How does a small protein grip a loop that mixes greasy side chains, polar backbone and charge? That is the problem posed by this site on a toxin from Algoriphagus. A phenylalanine, a tyrosine and leucines lie along one short stretch, with charged residues close by, and any polar group that a binder covers must give up its water.

The target sequence: MASYRLSVKAEEDLTEIYTYGILQFGYSQAGRYTAGLEETLLNLAQFLYLGKESNFLYRGLREFIYKSHLIFYLIEEEGILIVRILHQSRDYKNFI

The starting design, a 93-residue minibinder: SKKEEAKEIVKQIEVQMKMVEENVGKDSDKTEQSIVNAFQLLANLDEKEKLEKYLKKVIAVLKSAMKKDPKLKHLGGMLAGKIKDLKEKIKNQ

Modelled complex:
């Protein structure tokens, strides 16, 4: 079964997205946003090449846009590793 | 390798097209997701001849799905920009 795992920093990123969403938009909208984000992670784990290559950032790295965030991941032997989930406004070169 | 990656991308596009065939008229959300996935996979296919071949096939699948399921009619507008970009990518290679 295709699966994903989150890096420690990606787990923190996901928590930050949810808590920021609650503060800005409330529980309902934050919940829908993060549920869609998690569904996207499952989709990437099932179809590994949905993300485009970002080798210039890190060899093998792929990126996929979900709404206002970029999902950065690596393909592993049995699924994917989610490296970071960063807001599109950030200079993600410094966070990878 | 890039050659092996292209082969795997094509296999995944074919899986998505099969999933559209299996779900159209039964599960609009899964059908839409499969069509969107197919176009995203095409965007990452760096082999011109395969990209051109499968773009034509996926567009035909999109048009057929929109005819069969009124809930999917919005996909034409939603994907028009992506289709334009893919055609330009083929033209510029």
């Amino acid at each position: 079964m295709a699966s994903y795992r989150l890096s420690v920093k990606a787990e923190e990123d996901l928590t930050e997205i949810y808590t920021y969403g609650i503060l800005q938009f409330g529980y309902s909208q934050a919940g829908r946003y993060t549920a869609g984000l998690e569904e996207t992670l499952l989709n990437l784990a099932q179809f590994l090449y949905l993300g485009k290559e970002s080798n210039f950032l890190y060899r093998g790295l792929r990126e996929f846009i979900y709404k206002s965030h970029l999902i950065f991941y690596l393909i592993e032997e049995e699924g994917i590793l989610i490296v970071r989930i960063l807001h599109q406004s950030r200079d993600y070169k410094n966070f990878i | 390798s890039k050659k092996e990656e292209a082969k795997e991308i094509v296999k995944q596009i074919e899986v998505q097209m099969k999933m559209v065939e299996e779900n159209v008229g039964k599960d609009s959300d899964k059908t839409e997701q499969s069509i969107v996935n197919a176009f995203q996979l095409l965007a990452n296919l760096d082999e011109k001849e395969k990209l051109e071949k499968y773009l034509k096939k996926v567009i035909a699948v999109l048009k057929s799905a929109m005819k069969k399921d009124p809930k999917l009619k919005h996909l034409g507008g939603m994907l028009a920009g992506k289709i334009k970009d893919l055609k330009e990518k083929i033209k510029n290679q």

None of these binders has been made or tested, so every structure and every effect on binding is a prediction. The binder sets its first two helices against the target's loop, F47 to E53, and against nearby N43, R62 and F64. Each step makes one swap in the current lead, which at first is the starting design.

## Step 1: L41->R

Binder L41, on helix 2, rests against the target's Y49 and L50. What does L41->R do to predicted affinity?

It lowers it sharply, and no reliable pose emerges. Arginine probably brings too much length and charge into a snug, nonpolar spot. L41 stays.

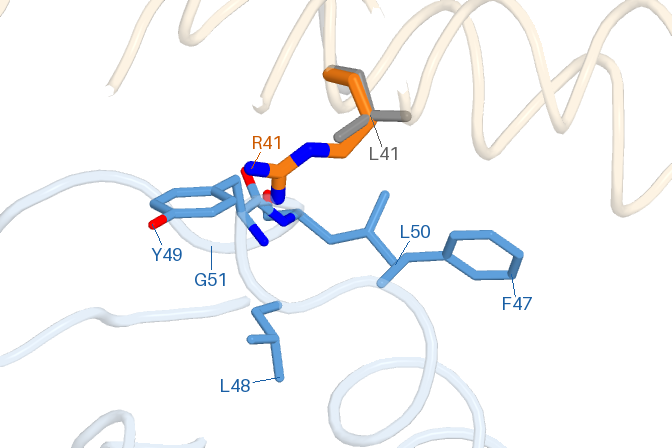
L41->R overlaid on the earlier pose near target F47 to G51, with the old side chain gray, the new one orange and target residues blue. Only one of the repeated predictions is pictured each time, with dashes for its possible hydrogen bonds; the text follows the consensus of the predictions, so the two can differ.

## Step 2: I9->M

On helix 1, binder I9 also touches the target's Y49. Is I9->M favourable or unfavourable for modelled binding?

Neither; it looks neutral. Methionine still meets Y49, apparently offering an equivalent greasy surface. The current lead keeps I9.

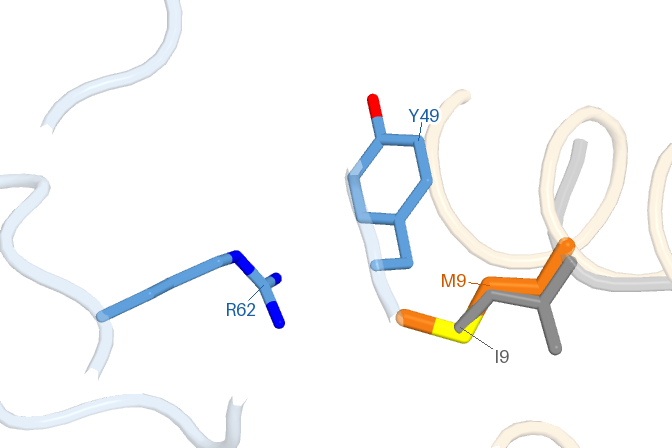
I9->M beside target Y49 and R62.

## Step 3: Q33->L

Binder Q33, on helix 2, only grazes the target's N43. What does Q33->L do to binding?

It is predicted to enhance it, and L33 is carried forward. Leucine also just brushes N43, so the contacts do not explain the gain. Its liking for helices may contribute.

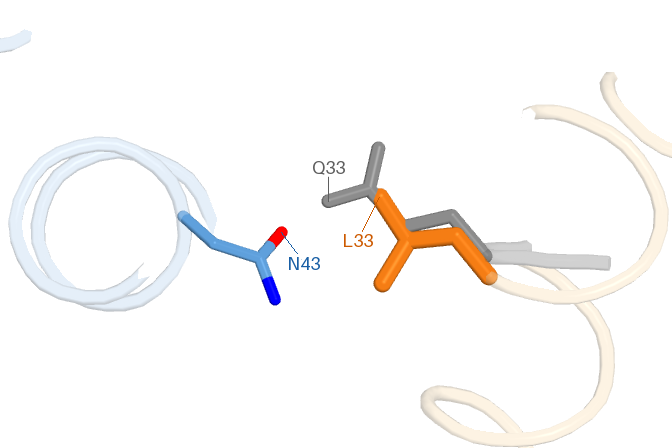
Q33->L beside target N43.

## Step 4: E8->F

Binder E8 lies on helix 1 against the target's Y49. What happens to computed affinity with E8->F?

It falls steeply, and the binder has no dependable placement. Two aromatic rings can pair well, but this position may lack the room or the angle. E8 remains.

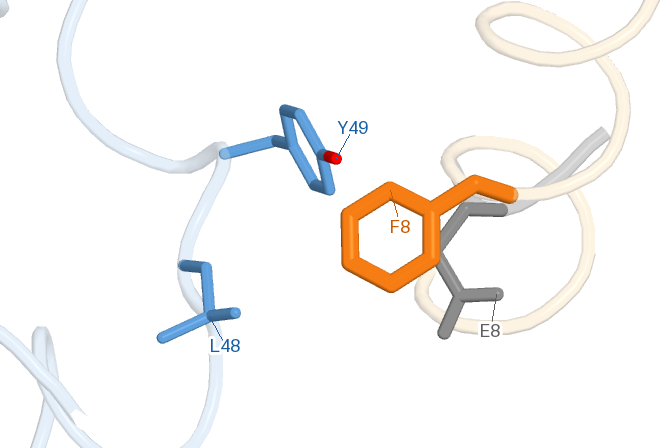
E8->F overlaid on the earlier pose, with target L48 and Y49.

## Step 5: N37->Q

Binder N37, on helix 2, hydrogen-bonds to the target's N43 and leans on L50. Is N37->Q favourable or unfavourable?

Unfavourable, by prediction, so N37 stays. Glutamine keeps both contacts, but binder Q40 loses its hydrogen bond to the backbone of target L50. The extra methylene may nudge that neighbour out of position.

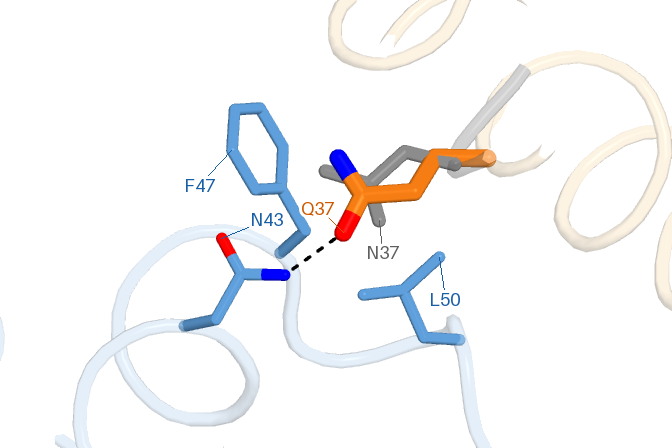
N37->Q among target N43, F47 and L50.

## Step 6: Q40->Y

In the current lead, Q40 on helix 2 makes that backbone bond and touches the target's L50 and F64. How does Q40->Y affect binding?

Modelled binding improves, and Y40 joins the current lead. Tyrosine gives up both interactions with L50 and rests on F64 alone. Contact between the rings plausibly makes up for the loss, at least in this design.

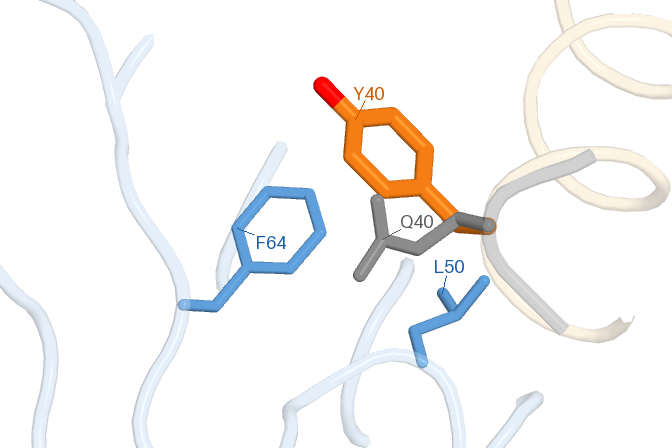
Q40->Y with target L50 and F64.

## Step 7: Q12->E

Binder Q12, on helix 1, sits against the target's F47. What does Q12->E do to expected affinity?

It raises it, and E12 is kept. Glutamate still touches F47, adds contact with Y49 and hydrogen-bonds to the backbone of target L48 and Y49. A carboxylate is well suited to accepting bonds from a loop's NH groups. That probably outweighs the salt bridge between binder K2 and target E53, which drops out of this model.

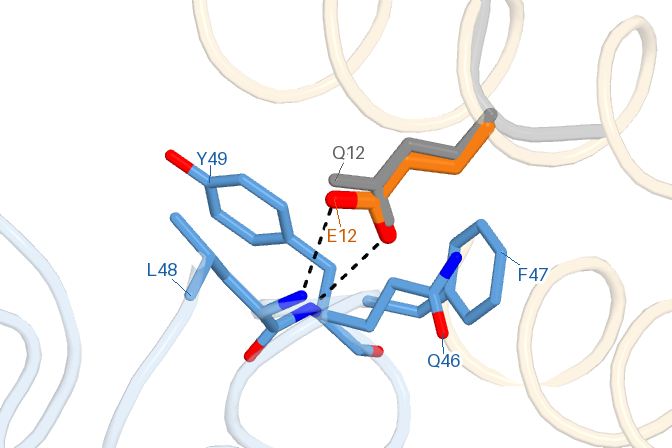
Q12->E along target Q46, F47, L48 and Y49.

## Step 8: L41->F

Return to binder L41, nestled against the target's Y49 and L50. Does L41->F favour binding or work against it?

It is strongly unfavourable in the prediction, which finds no trustworthy pose. Phenylalanine is nonpolar, so charge cannot be the whole story here. Both replacements are larger than leucine, suggesting a limit on space. L41 is retained.

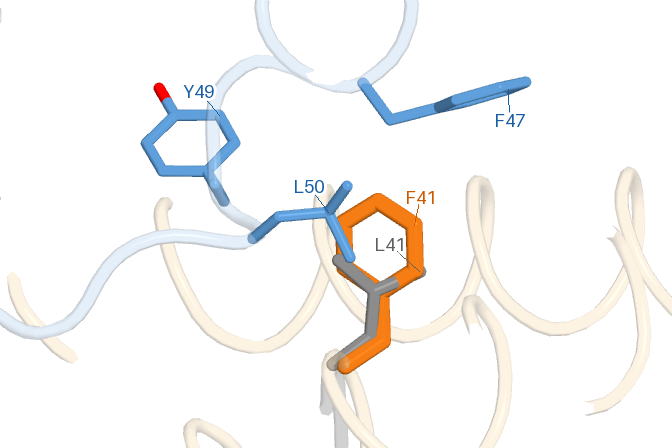
L41->F near target F47, Y49 and L50.

## Step 9: Q16->N

Binder Q16, further along helix 1, touches the target's F47. What does Q16->N do to binding?

Predicted binding is enhanced, and N16 goes forward. Asparagine keeps the contact, and binder M19 now reaches F47 too. The shorter side chain may let the ring settle closer to the methionine.

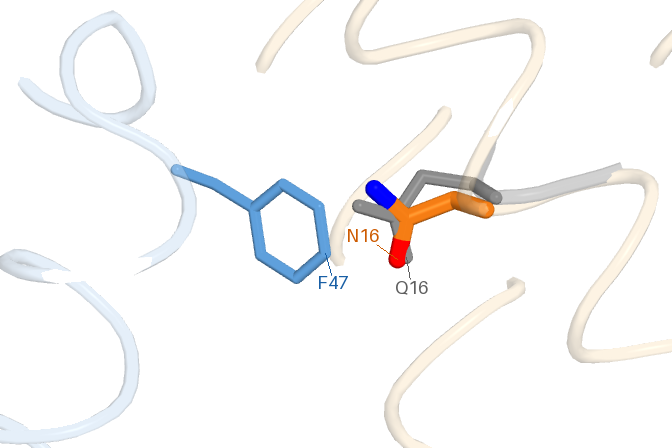
Q16->N against target F47.

## Step 10: N44->W

Binder N44, on helix 2, hydrogen-bonds to the backbone of the target's Y49, L50 and G51 and touches K52. Where does N44->W take affinity?

Far down, in the computation, with no credible pose left. A bulky indole is unlikely to reproduce the bonds of a small amide that both donates and accepts. N44 stays.

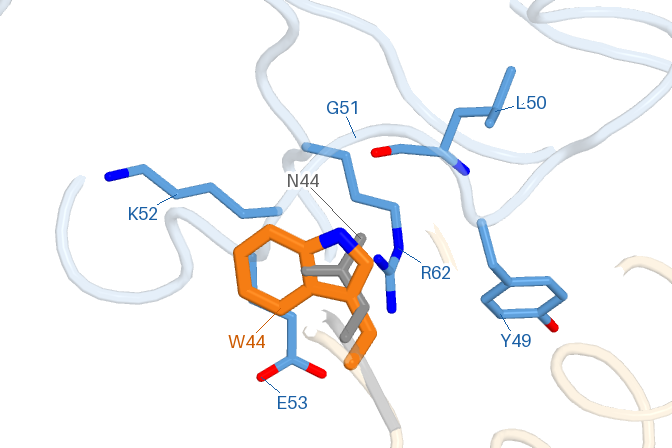
N44->W overlaid on the earlier pose, with target Y49 to E53 and R62.

## Step 11: Y40->Q

Binder Y40 rests on the target's F64, and the current lead has since acquired E12 and N16. Is the reversal, Y40->Q, favourable or unfavourable?

Neither; predicted binding is about the same, and Y40 remains. Glutamine touches F64 and recovers its contact and backbone bond with target L50. The residues seem to offer alternative solutions, with tyrosine's earlier edge perhaps depending on the rest of the design.

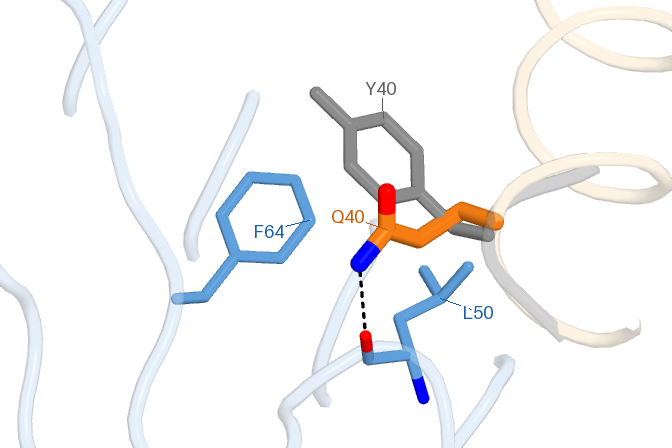
Y40->Q with target L50 and F64.

## Step 12: N44->A

Consider again binder N44, bonded to the target's backbone from Y49 to G51. What is the effect of N44->A on binding?

It is expected to impair it severely, and the pose becomes uncertain. Alanine is too small to crowd anything, so bulk alone cannot account for this position. Both replacements remove the amide, which points to its hydrogen bonds as the requirement. N44 is kept.

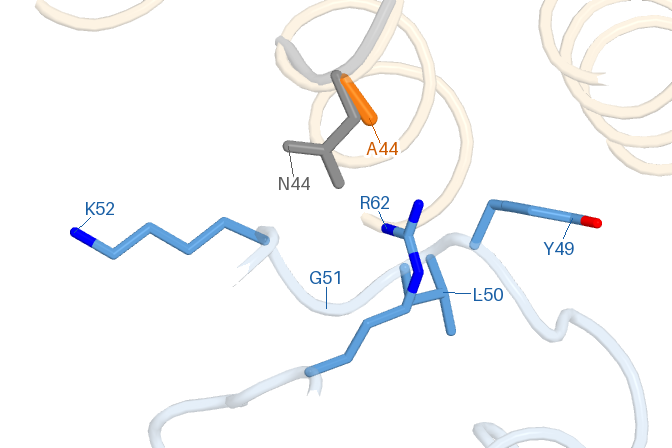
N44->A overlaid on the earlier pose, with target Y49 to K52 and R62.

## Step 13: E8->F

Binder E8 still lies against the target's Y49, now in a design changed at positions 12, 16 and 40. What does E8->F do to affinity this time?

Again the predicted drop is large. The binder adopts a different pose, with F8 against the target's T40, N43, F47, L50 and F64. The ring may fit poorly beside Y49 and be drawn to another greasy patch, at the expense of the original arrangement. E8 stays.

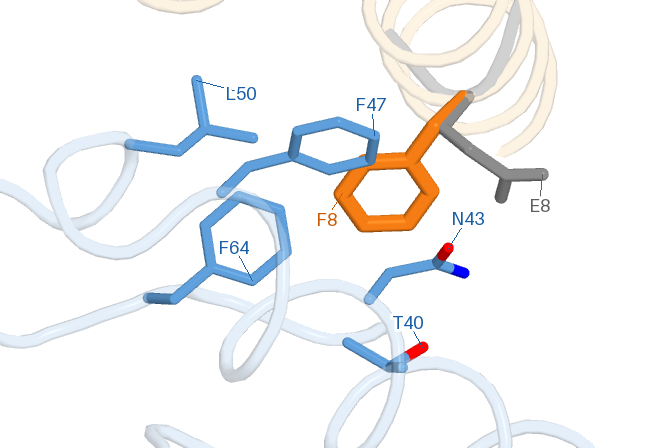
E8->F with the earlier binder overlaid on the variant's pose, showing target T40, N43, F47, L50 and F64.

## Step 14: I9->V

Binder I9 touches the target's Y49, and valine is one carbon smaller. Is I9->V favourable or unfavourable?

Markedly unfavourable, as modelled, so I9 remains. Valine still touches Y49, but binder N44 loses contact with target K52. Since methionine is tolerated, the position may need a certain reach, though these small contact changes hardly explain so large a loss.

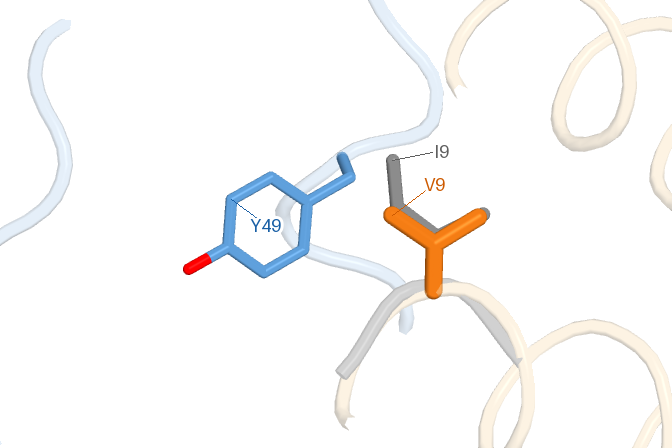
I9->V against target Y49.

## Step 15: E5->V

Binder E5, on helix 1, touches the target's Y49 and forms a salt bridge with R62, while lying near the like charge of E53. What does E5->V do to binding?

It badly impairs predicted binding and leaves no convincing pose. Any relief from repulsion by E53 seems to count for less than losing the bridge and the long side chain. E5 is retained.

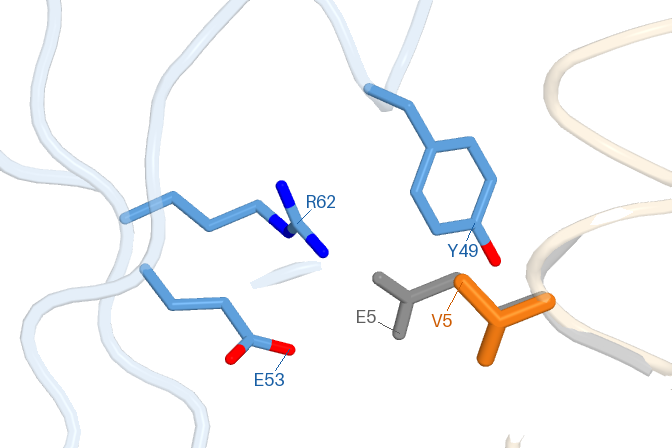
E5->V overlaid on the earlier pose, with target Y49, E53 and R62.

## Step 16: E5->S

Take the same binder glutamate, set among the target's Y49, E53 and R62. What does E5->S, a polar replacement, do to affinity?

It lowers computed affinity greatly, again without a reliable pose. Polarity alone appears insufficient: serine, like valine, is short and uncharged and cannot pair with R62 as glutamate does. E5 stays.

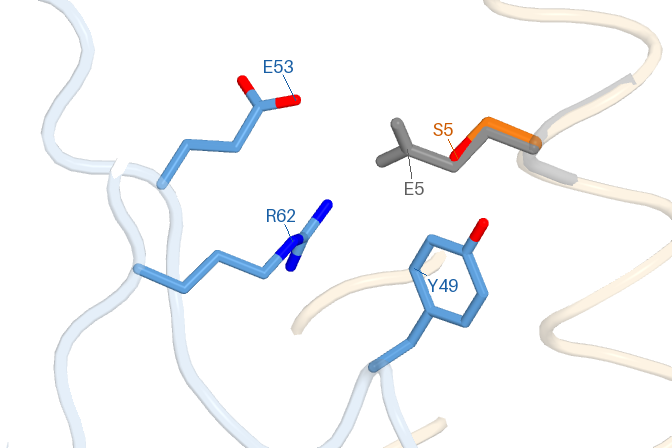
E5->S overlaid on the earlier pose, with target Y49, E53 and R62.

## What does this target want?

The best design is the one reached at step 9, carrying Q33->L, Q40->Y, Q12->E and Q16->N. It is predicted to bind far better than the start, with a confidently modelled interface. In this model, binder L33 rests on target N43, and the bridge from binder K2 to target E53 is present again.

Its sequence: SKKEEAKEIVKEIEVNMKMVEENVGKDSDKTELSIVNAFYLLANLDEKEKLEKYLKKVIAVLKSAMKKDPKLKHLGGMLAGKIKDLKEKIKNQ

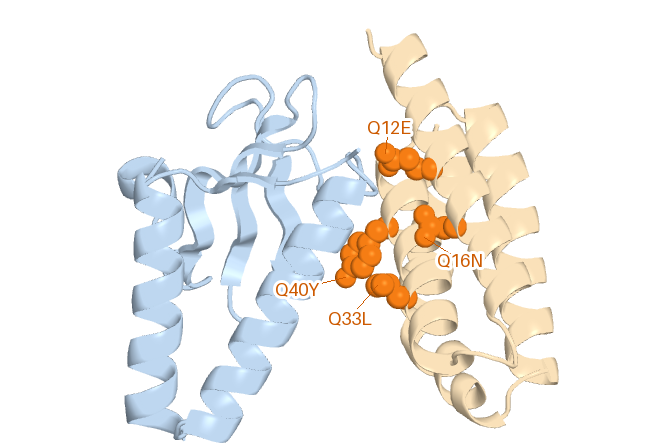
The whole final complex, with the target pale blue, the binder pale orange and the side chains that differ from the start as orange spheres.

The predictions favour a binder that satisfies the loop's backbone, with a small amide at binder position 44 for target Y49 to G51 and a carboxylate at 12 for L48 and Y49. Around the target's Y49, they favour leucine at 41, isoleucine or methionine at 9, and glutamates at 8 and 5, the latter paired with target R62.

Asparagine is preferred to glutamine at binder position 37, facing target N43, and at 16, which shares target F47 with binder V15 and M19. Leucine helps at 33 for unclear reasons, and position 40 accepts tyrosine or glutamine against target F64.

The predictions argue against larger residues at 41, phenylalanine at 8, shortening 9, and removing the amide at 44 or the acid at 5. Greasy as this site looks, extra aromatic bulk beside its loop is no substitute for close fit and well-placed polar groups.